Design review of a nanobody against a HIT domain-containing protein

The target is the HIT domain-containing protein of Mycolicibacterium madagascariense.

Target sequence: MVVKTDLVAAFFPKEPATLGHTLVVPLKHIPDIWSVDDEYAAALMAVTREVAGAVRSAFEPEGLNIIQSNGEAATQTVDHLHVHVVPRWSGDDIGPIWPSGSSIDDASLDSALARLRATMAGAR

Starting nanobody, numbered sequentially along the chain: QVQLVESGGGLVQAGGSLRLSCAASGSISGFVIEGWYRQAPGKQRELVAAILLGIGTEYADSVKGRFTLSRDNAKNTVYLQMNSLKPEDTAVYYCNVIYDGEYWGQGTQVTVSS

Backbone model:
């Protein structure tokens, strides 16, 4: 166990992606980002930040990803919310995570922005 | 609601072995944490071994190399294989799981005689 609080635990996966890869999880069954309450969301982010700082100091990676996946299309395979803290180096086994370009036009972006703003206003 | 049924405790001579079992009830897939704690008379309850999301494992330093935690998914059961037992391993051993809350077994006595 890297760290355990009342709400959150951090530990190493059995099959890490890079040296220092750490998982941060809530200590209550929460399957995804849409199921997490404010208390656990805040606790998860606070511990994730602390672990990311410790990983940076301990392993001196060239970069670091924080990845939380929801749903099969985003490669979620464990039915419990878990935050990956992933140290990165040039030439590591993970490789690029972004596409080389965007095929989304400006009209689609304007429409998407309006739609999201409307949804956000209803949620708040 | 999770119910835990522990078994496998008893009396054994130093250097011997025991296997503890903890069967969990219910149709619950994926405990957050599952494992074993122990409490000797007059001492605080301490972690012995745990599985985290089925993909991480932790052992107390005092049991590393002697104890092995494993899981049988078909039986929804966690096993603690205890080898090379010492008198200082004498304690009540408690099964513990975390899912929608924290659940404890009733405890099973392990006594290691010299």
């Amino acid at each position: 166990m890297v760290v355990k609080t009342d709400l959150v635990a951090a530990f190493f996966p059995k099959e890490p992606a890079t040296l220092g890869h750490t998982l941060v999880v809530p200590l209550k069954h929460i399957p995804d980002i849409w199921s997490v309450d404010d208390e656990y969301a805040a606790a998860l982010m606070a511990v994730t930040r602390e672990v990311a700082g410790a990983v940076r100091s301990a392993f001196e990676p060239e970069g670091l990803n924080i990845i939380q996946s929801n749903g099969e299309a985003a490669t979620q395979t464990v039915d419990h919310l878990h935050v990956h803290v992933v140290p990165r180096w040039s030439g590591d086994d993970i490789g690029p995570i972004w596409p080389s370009g965007s095929s989304i036009d400006d009209a689609s972006l304007d429409s998407a922005l309006a739609r999201l703003r409307a949804t956000m206003a209803g949620a708040r | 609601q999770v119910q835990l049924v522990e078994s496998g405790g008893g009396l054994v001579q130093a250097g011997g072995s025991l296997r503890l079992s903890c069967a969990a009830s219910g149709s619950i897939s994926g405990f957050v944490i599952e494992g074993w704690y122990r409490q000797a008379p007059g001492k605080q309850r301490e972690l012995v071994a745990a599985i985290l999301l089925g993909i991480g494992t932790e052992y107390a330093d005092s049991v590393k190399g002697r104890f092995t935690l494993s899981r049988d998914n078909a039986k929804n059961t966690v096993y603690l294989q205890m080898n090379s037992l010492k008198p200082e391993d004498t304690a009540v051993y408690y099964c513990n799981v975390i899912y929608d809350g924290e659940y404890w077994g009733q405890g099973t006595q392990v006594t290691v005689s010299s």

All structures and outcomes here are a model's predictions, unverified by measurement.

The first round makes I55→F in CDR2 and I98→V in CDR3. Binder I55 touches target L23 and shares a backbone hydrogen bond with target K14, while binder I98 rests on target L27. Here the pair keeps predicted binding about steady. F55 reaches target F11, L23, V25, V78 and H82, and V98 stays on target L27. Backbone bonds to target K14 and H29 disappear, which may cancel the added packing. The starting design remains the parent sequence, on which the next substitutions are made.

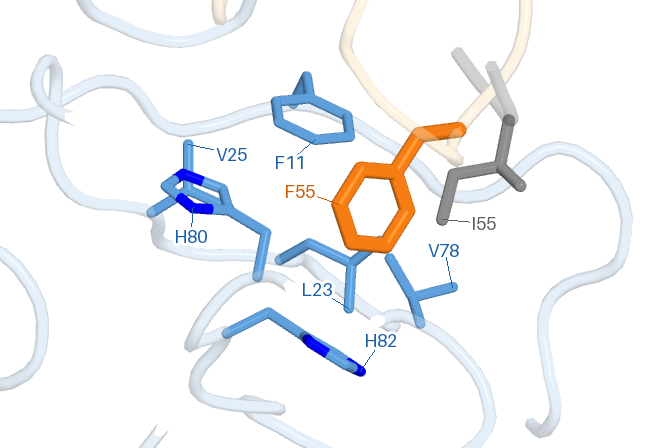
Binder I55→F among target F11, L23, V25, V78 and H82, with the old side chain gray, the new one orange and target residues blue. Throughout, dashed lines are the polar contacts of just the one model drawn; the text counts only contacts that most of the models share.

Next come I33→M in CDR1, L53→H in CDR2 and Y99→T in CDR3. Binder I33 contacts target L27, L53 lies against target F11, V25 and H80, and Y99 meets target H29 through packing and a backbone hydrogen bond. When you put these into the binder, predicted affinity falls. The model cannot place the variant reliably, so contacts offer no explanation.

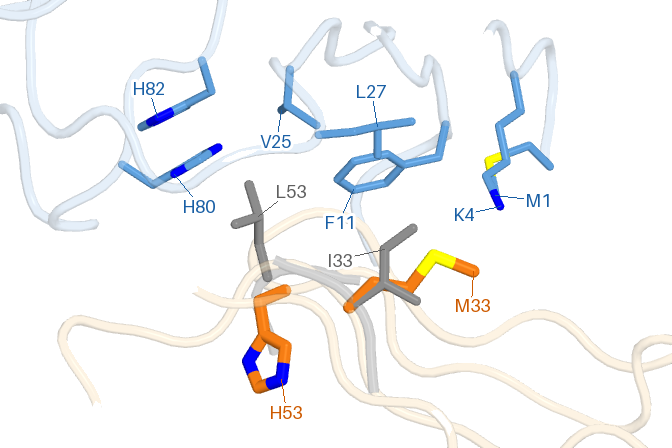
Binder L53→H and I33→M, laid onto the earlier pose, near target F11, V25, L27 and H80.

Round three combines V32→T, I55→V and Y99→L. V32, in CDR1, touches target L27 and H80, while I55 meets target K14 and L23 and Y99 meets target H29. The set appears detrimental to modelled binding. No dependable pose emerges, and the three effects cannot be separated.

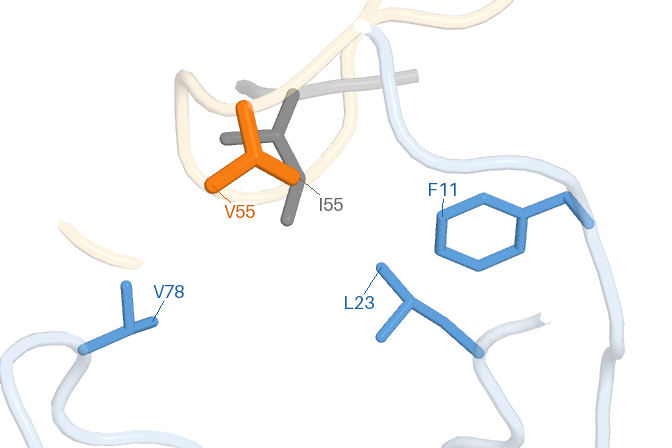
Binder I55→V beside target F11, L23 and V78.

Round four makes only I98→T, at the CDR3 residue resting on target L27. Here the substitution raises predicted binding. T98 still contacts that leucine, so the contacts leave the gain unexplained, although a smaller, more polar side chain may suit the surroundings. T98 enters the parent sequence.

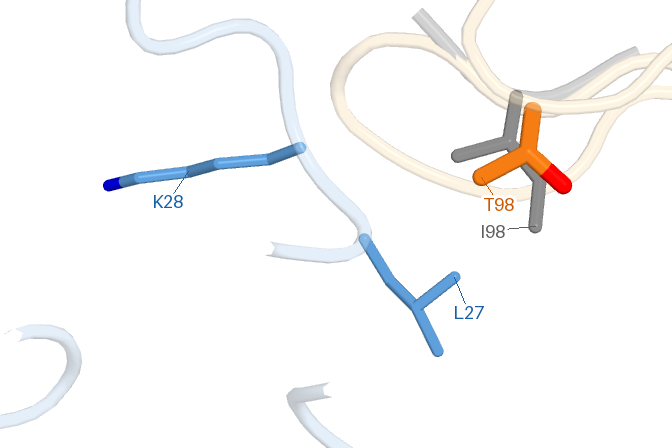
Binder I98→T next to target L27 and K28.

Round five makes I55→Y, where the isoleucine now touches target L23 and V78 and bonds to the backbone of target K14. When you put tyrosine here, predicted affinity falls sharply, and the binder's placement becomes uncertain. Phenylalanine is tolerated in round one, albeit with a different residue at 98, so the likely difficulty is fitting tyrosine's hydroxyl into a hydrophobic patch. I55 stays.

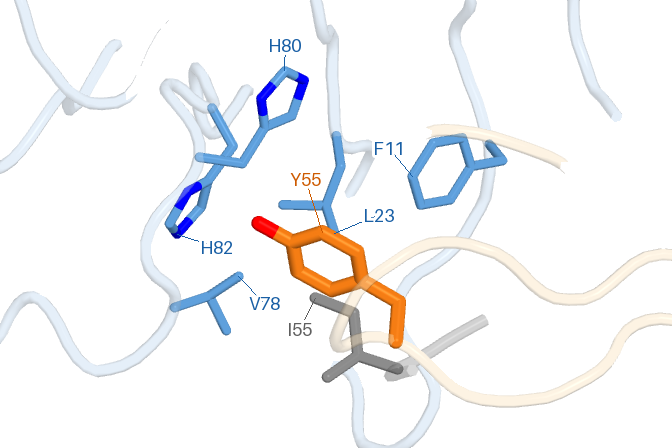
Binder I55→Y among target F11, L23, V78, H80 and H82.

Round six brings L53→F, G56→E and Y99→I. L53 sits against target F11, V25 and H80, G56 in CDR2 grazes target F11, F12 and K14, and Y99 pairs with target H29. The combination appears highly detrimental to computed binding and yields no trustworthy pose. Added bulk or charge in CDR2 could be responsible, but no substitution is isolated.

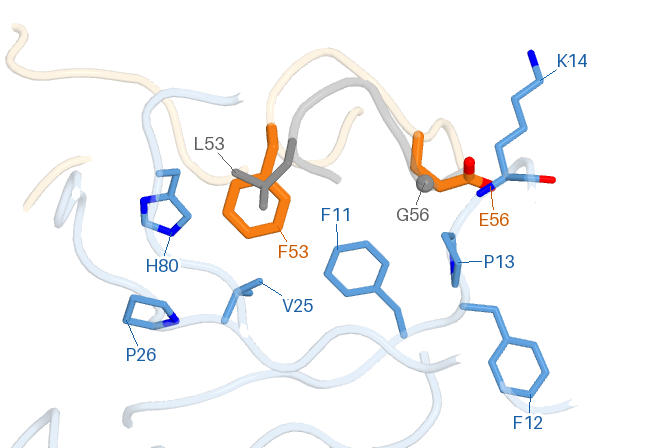
Binder L53→F and G56→E near target F11, F12, K14, V25 and H80.

Round seven tries G56→L, at the glycine skirting target F11, F12 and K14, with Y99→H opposite target H29. Here the two leave predicted binding roughly unchanged. L56 reaches target M1 and F11, and H99 keeps the backbone pairing with target H29 while adding a hydrogen bond to it. However, binder I33 leaves target L27, L52 leaves target M1, and the bond to target K14 shifts from I55 to G54. Gains and losses plausibly balance, and neither substitution is kept.

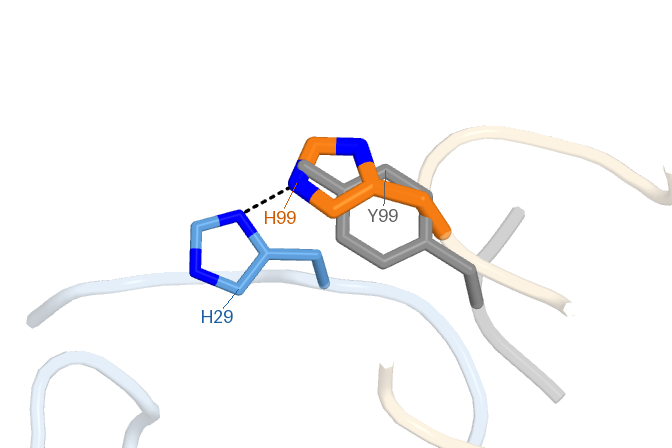
Binder Y99→H beside target H29.

Round eight pairs the same G56→L with L53→K, replacing the leucine against target F11, V25 and H80. When you put both into the binder, expected affinity drops steeply, with no credible bound arrangement. Since L56 is tolerated in the previous round, suspicion falls on lysine, whose charge would be costly to bury against a largely nonpolar surface.

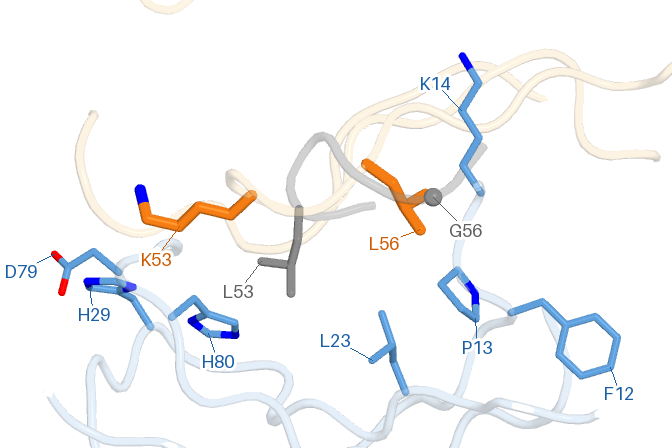
Binder L53→K and G56→L near target F12, K14, L23, D79 and H80.

Round nine alters CDR1 with G30→N and V32→E. G30 only brushes target H29, and V32 leans on target L27. The pair appears strongly detrimental to predicted binding. The pose is unresolved, but a carboxylate would be a poor partner for leucine, and losing glycine may also restrict the loop.

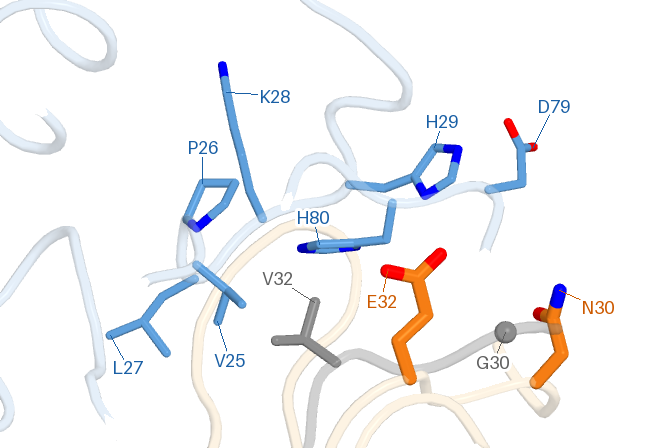
Binder V32→E and G30→N near target L27, K28, H29, D79 and H80.

Round ten makes L52→M, L53→S and E58→I, all in CDR2. L52 touches target M1 and F11, L53 covers target F11, V25 and H80, and E58 lies against target M1 and hydrogen bonds to its backbone. Here the set lowers predicted binding. The binder adopts a different pose, with M52 on target F11 and V25, I58 on target M1 and F11, and S53 scarcely reaching target V78. Serine is probably too small to replace leucine, and the isoleucine side chain cannot hydrogen bond. The parent sequence still carries only I98→T.

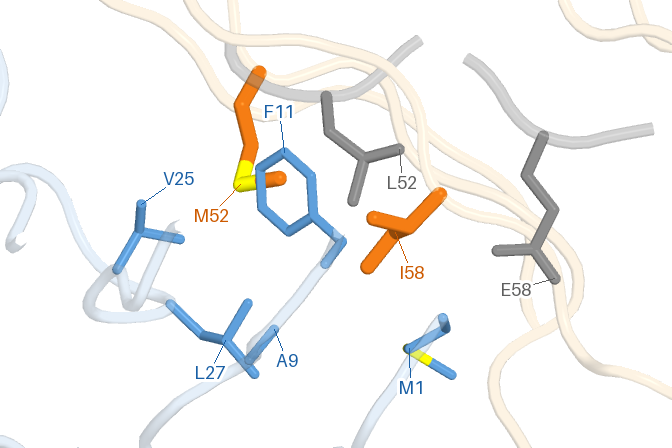
Binder L52→M and E58→I near target M1, F11 and V25.

Round eleven makes E58→D and Y99→R, at residues that touch target M1 and H29, respectively, and bond to their backbones. When you put these into the binder, predicted affinity rises. D58 preserves the interactions with target M1, R99 gives up target H29 and merely grazes target L27, and binder I55 gains target F11. The shorter acid may let CDR2 sit more snugly, though either substitution could supply the benefit. Both join the parent sequence.

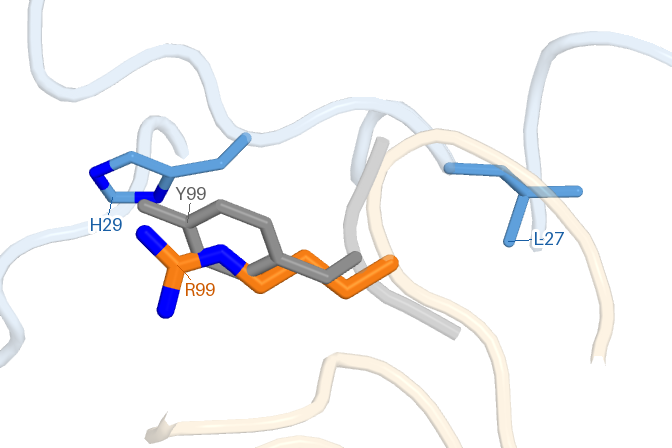
Binder Y99→R near target L27 and H29.

Round twelve combines V32→I, L53→Y and G56→P. V32 contacts target L27, L53 now contacts target V25 and H80, and G56 lies lightly along target F11 to K14. The trio appears severely detrimental to modelled binding, and no reliable complex results. A large ring at 53 or a rigid proline at 56 could distort CDR2.

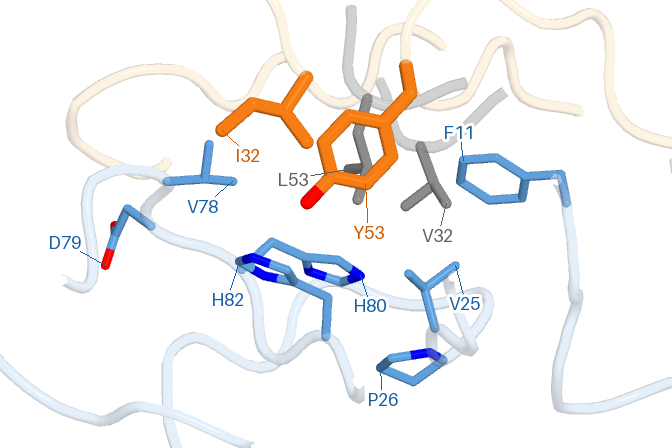
Binder L53→Y and V32→I near target F11, V25, V78 and H80.

Round thirteen makes D58→V and D100→L. D58 bonds to the backbone of target M1, and D100, in CDR3, lies against target K28. Here the pair greatly lowers predicted binding. The model offers no firm pose. Valine cannot make the side-chain bond, and leucine removes a negative charge beside a lysine, so both may contribute.

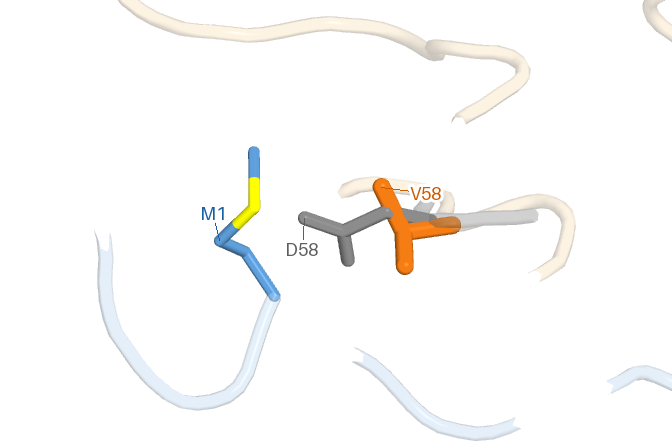
Binder D58→V, laid onto the earlier pose, beside target M1.

Round fourteen tries L52→V and L53→F. The first leucine touches target M1 and F11, and the second target V25 and H80. When you put these into the binder, computed affinity falls a long way. V52 keeps target F11 but loses M1, while F53 leaves target V25 and lies against target H29, V78 and H80. Valine seems too short and the ring a poor fit, suggesting that shape matters as well as hydrophobicity.

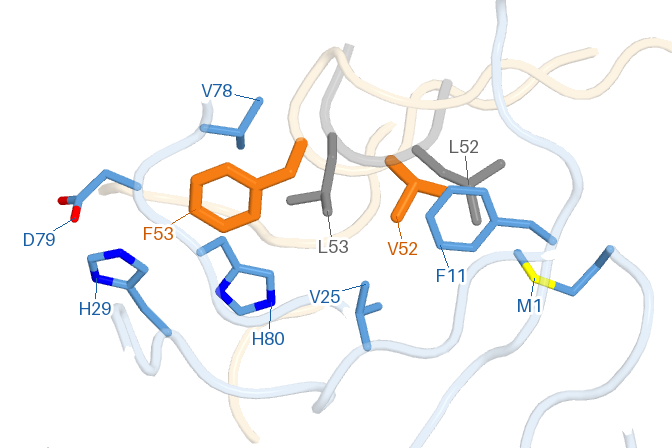
Binder L53→F and L52→V among target M1, F11, V25, H29, V78 and H80.

Round fifteen makes L53→H alone, at the contact with target V25 and H80. The substitution appears highly detrimental to predicted binding, and the pose becomes uncertain. A flat, polar ring probably cannot reproduce leucine's branched, nonpolar packing. This isolates position 53 and suggests that it contributes to the earlier losses in which it is changed.

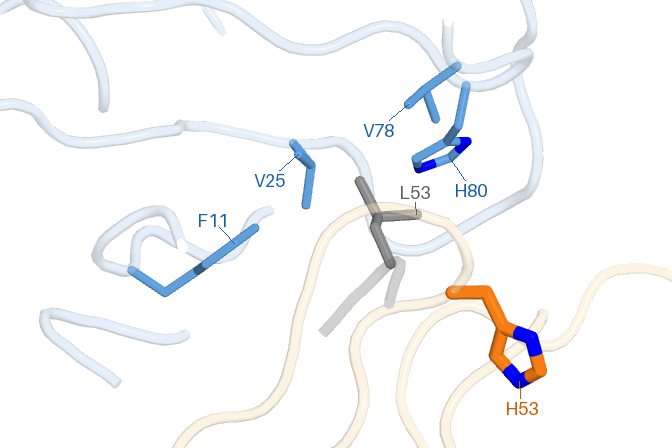
Binder L53→H among target F11, V25, V78 and H80.

Round sixteen makes G54→D and T57→M in CDR2 and E102→D in CDR3. G54 brushes target K14, T57 rests against it, and E102 forms a salt bridge with target K4. Here the substitutions raise predicted binding. D54 makes a backbone hydrogen bond to target K14, M57 lies against that lysine, D102 retains the salt bridge, and binder I33 gains target M1. An acid near the lysine's charge and a methionine along its hydrocarbon stem are plausible benefits, but neither is tested alone. All three enter the parent sequence.

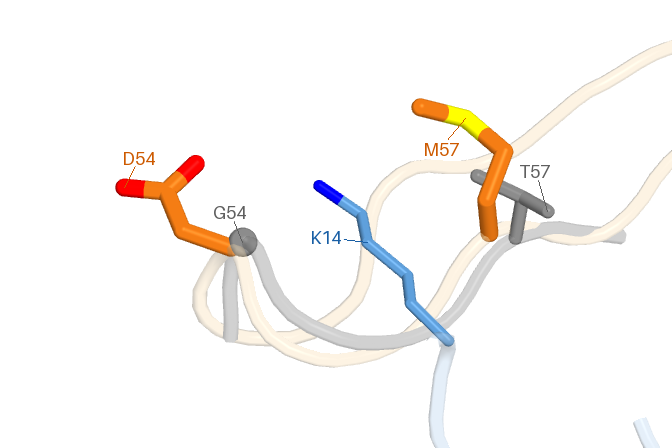
Binder T57→M and G54→D beside target K14.

Round seventeen combines L52→I, D58→K and T98→H. L52 touches target M1 and F11, D58 bonds to target M1, and T98 now hydrogen bonds to target K4 as well as touching target L27. When you put these into the binder, predicted affinity falls heavily, leaving no convincing pose. Charge reversal at 58 is one candidate cause, since lysine cannot accept a hydrogen bond as aspartate does.

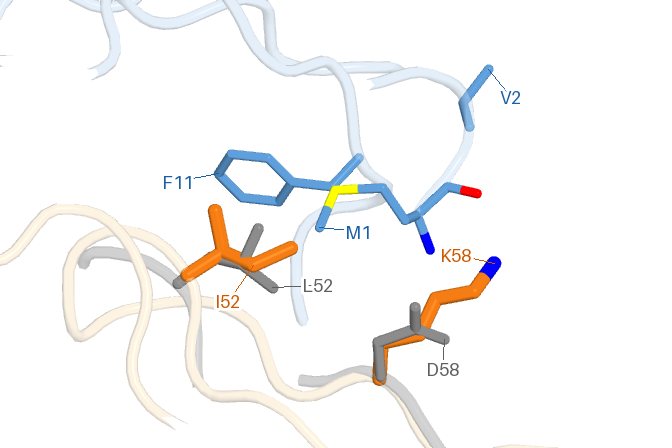
Binder L52→I and D58→K, laid onto the earlier pose, near target M1, V2 and F11.

Round eighteen makes D58→I alone, replacing the acid that touches target M1 and bonds to its backbone. The substitution appears detrimental to modelled binding. I58 keeps the packing but loses the bond. Binder I33 also loses target M1, and D100 loses a hydrogen bond to target Y40. The acid likely helps position the binder in a way that packing alone cannot, and D58 stays.

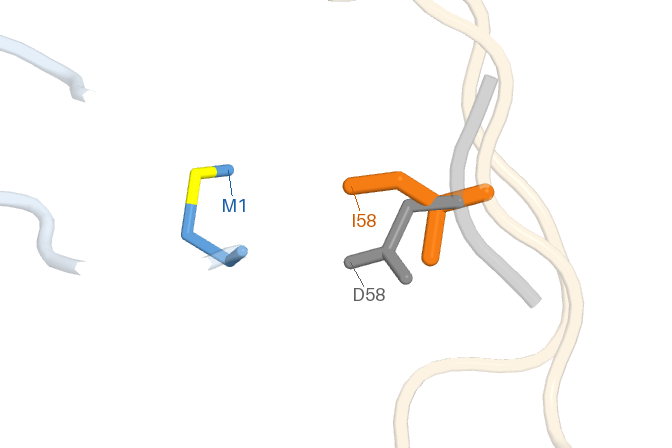
Binder D58→I beside target M1.

Round nineteen makes T98→W, where threonine bonds to target K4 and touches target L27. Here the substitution lowers predicted binding. W98 contacts both and bonds to the backbone of target L27, but the bond to target K4 goes. Binder I33 loses target M1 and L27, and D100 loses its bond to target Y40. The large ring seems to make its contacts at its neighbors' expense, and T98 stays.

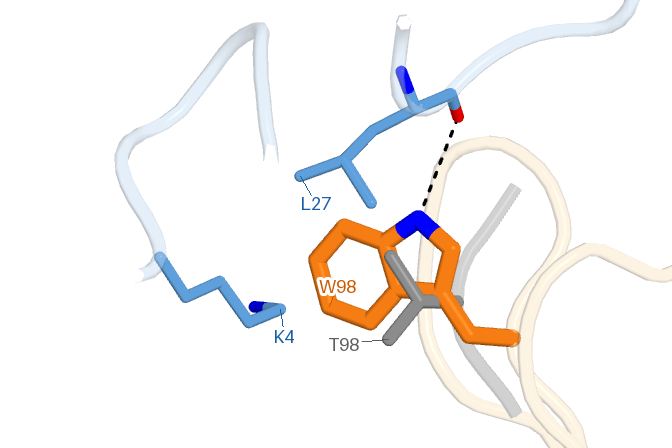
Binder T98→W next to target K4 and L27.

The best design is the parent sequence from round sixteen, carrying G54→D, T57→M, E58→D, I98→T, Y99→R and E102→D. It is predicted to bind far better than the start, with moderate confidence in the modelled interface.

Final sequence: QVQLVESGGGLVQAGGSLRLSCAASGSISGFVIEGWYRQAPGKQRELVAAILLDIGMDYADSVKGRFTLSRDNAKNTVYLQMNSLKPEDTAVYYCNVTRDGDYWGQGTQVTVSS

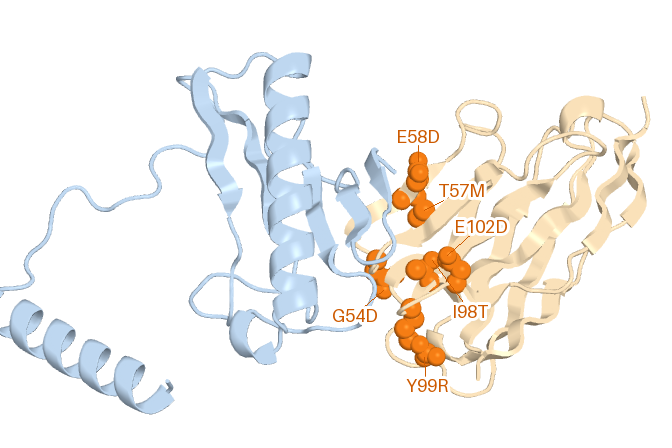
The whole final complex, with the target pale blue, the binder pale orange and side chains that differ from the start as orange spheres.

The predictions favor a hydrophobic center of medium-sized aliphatic side chains. In CDR2, binder L52 covers target M1 and F11, L53 fits against target V25 and H80, and I55 meets target F11, L23 and V78 while pairing with the backbone of target K14. L53 has the strongest support, as every variant that replaces it fares worse. In CDR1, V32 and I33 cover target L27, though neither is tested alone.

Around that center, the predictions favor short polar and acidic residues: D58 bonding to the backbone of target M1, T98 and D102 engaging target K4, and D100 meeting target L27, K28 and Y40. Binder D54 and M57 contact target K14, with their benefit established only jointly with D102. Position 99 is more permissive, and its contact with target H29 seems dispensable.

On these predictions, avoid aromatic, polar or charged replacements at binder position 53, tyrosine at 55, loss of the acid at 58 and large rings at 98. Extra packing brings no predicted gain in the rounds where it displaces existing hydrogen bonds and neighboring contacts.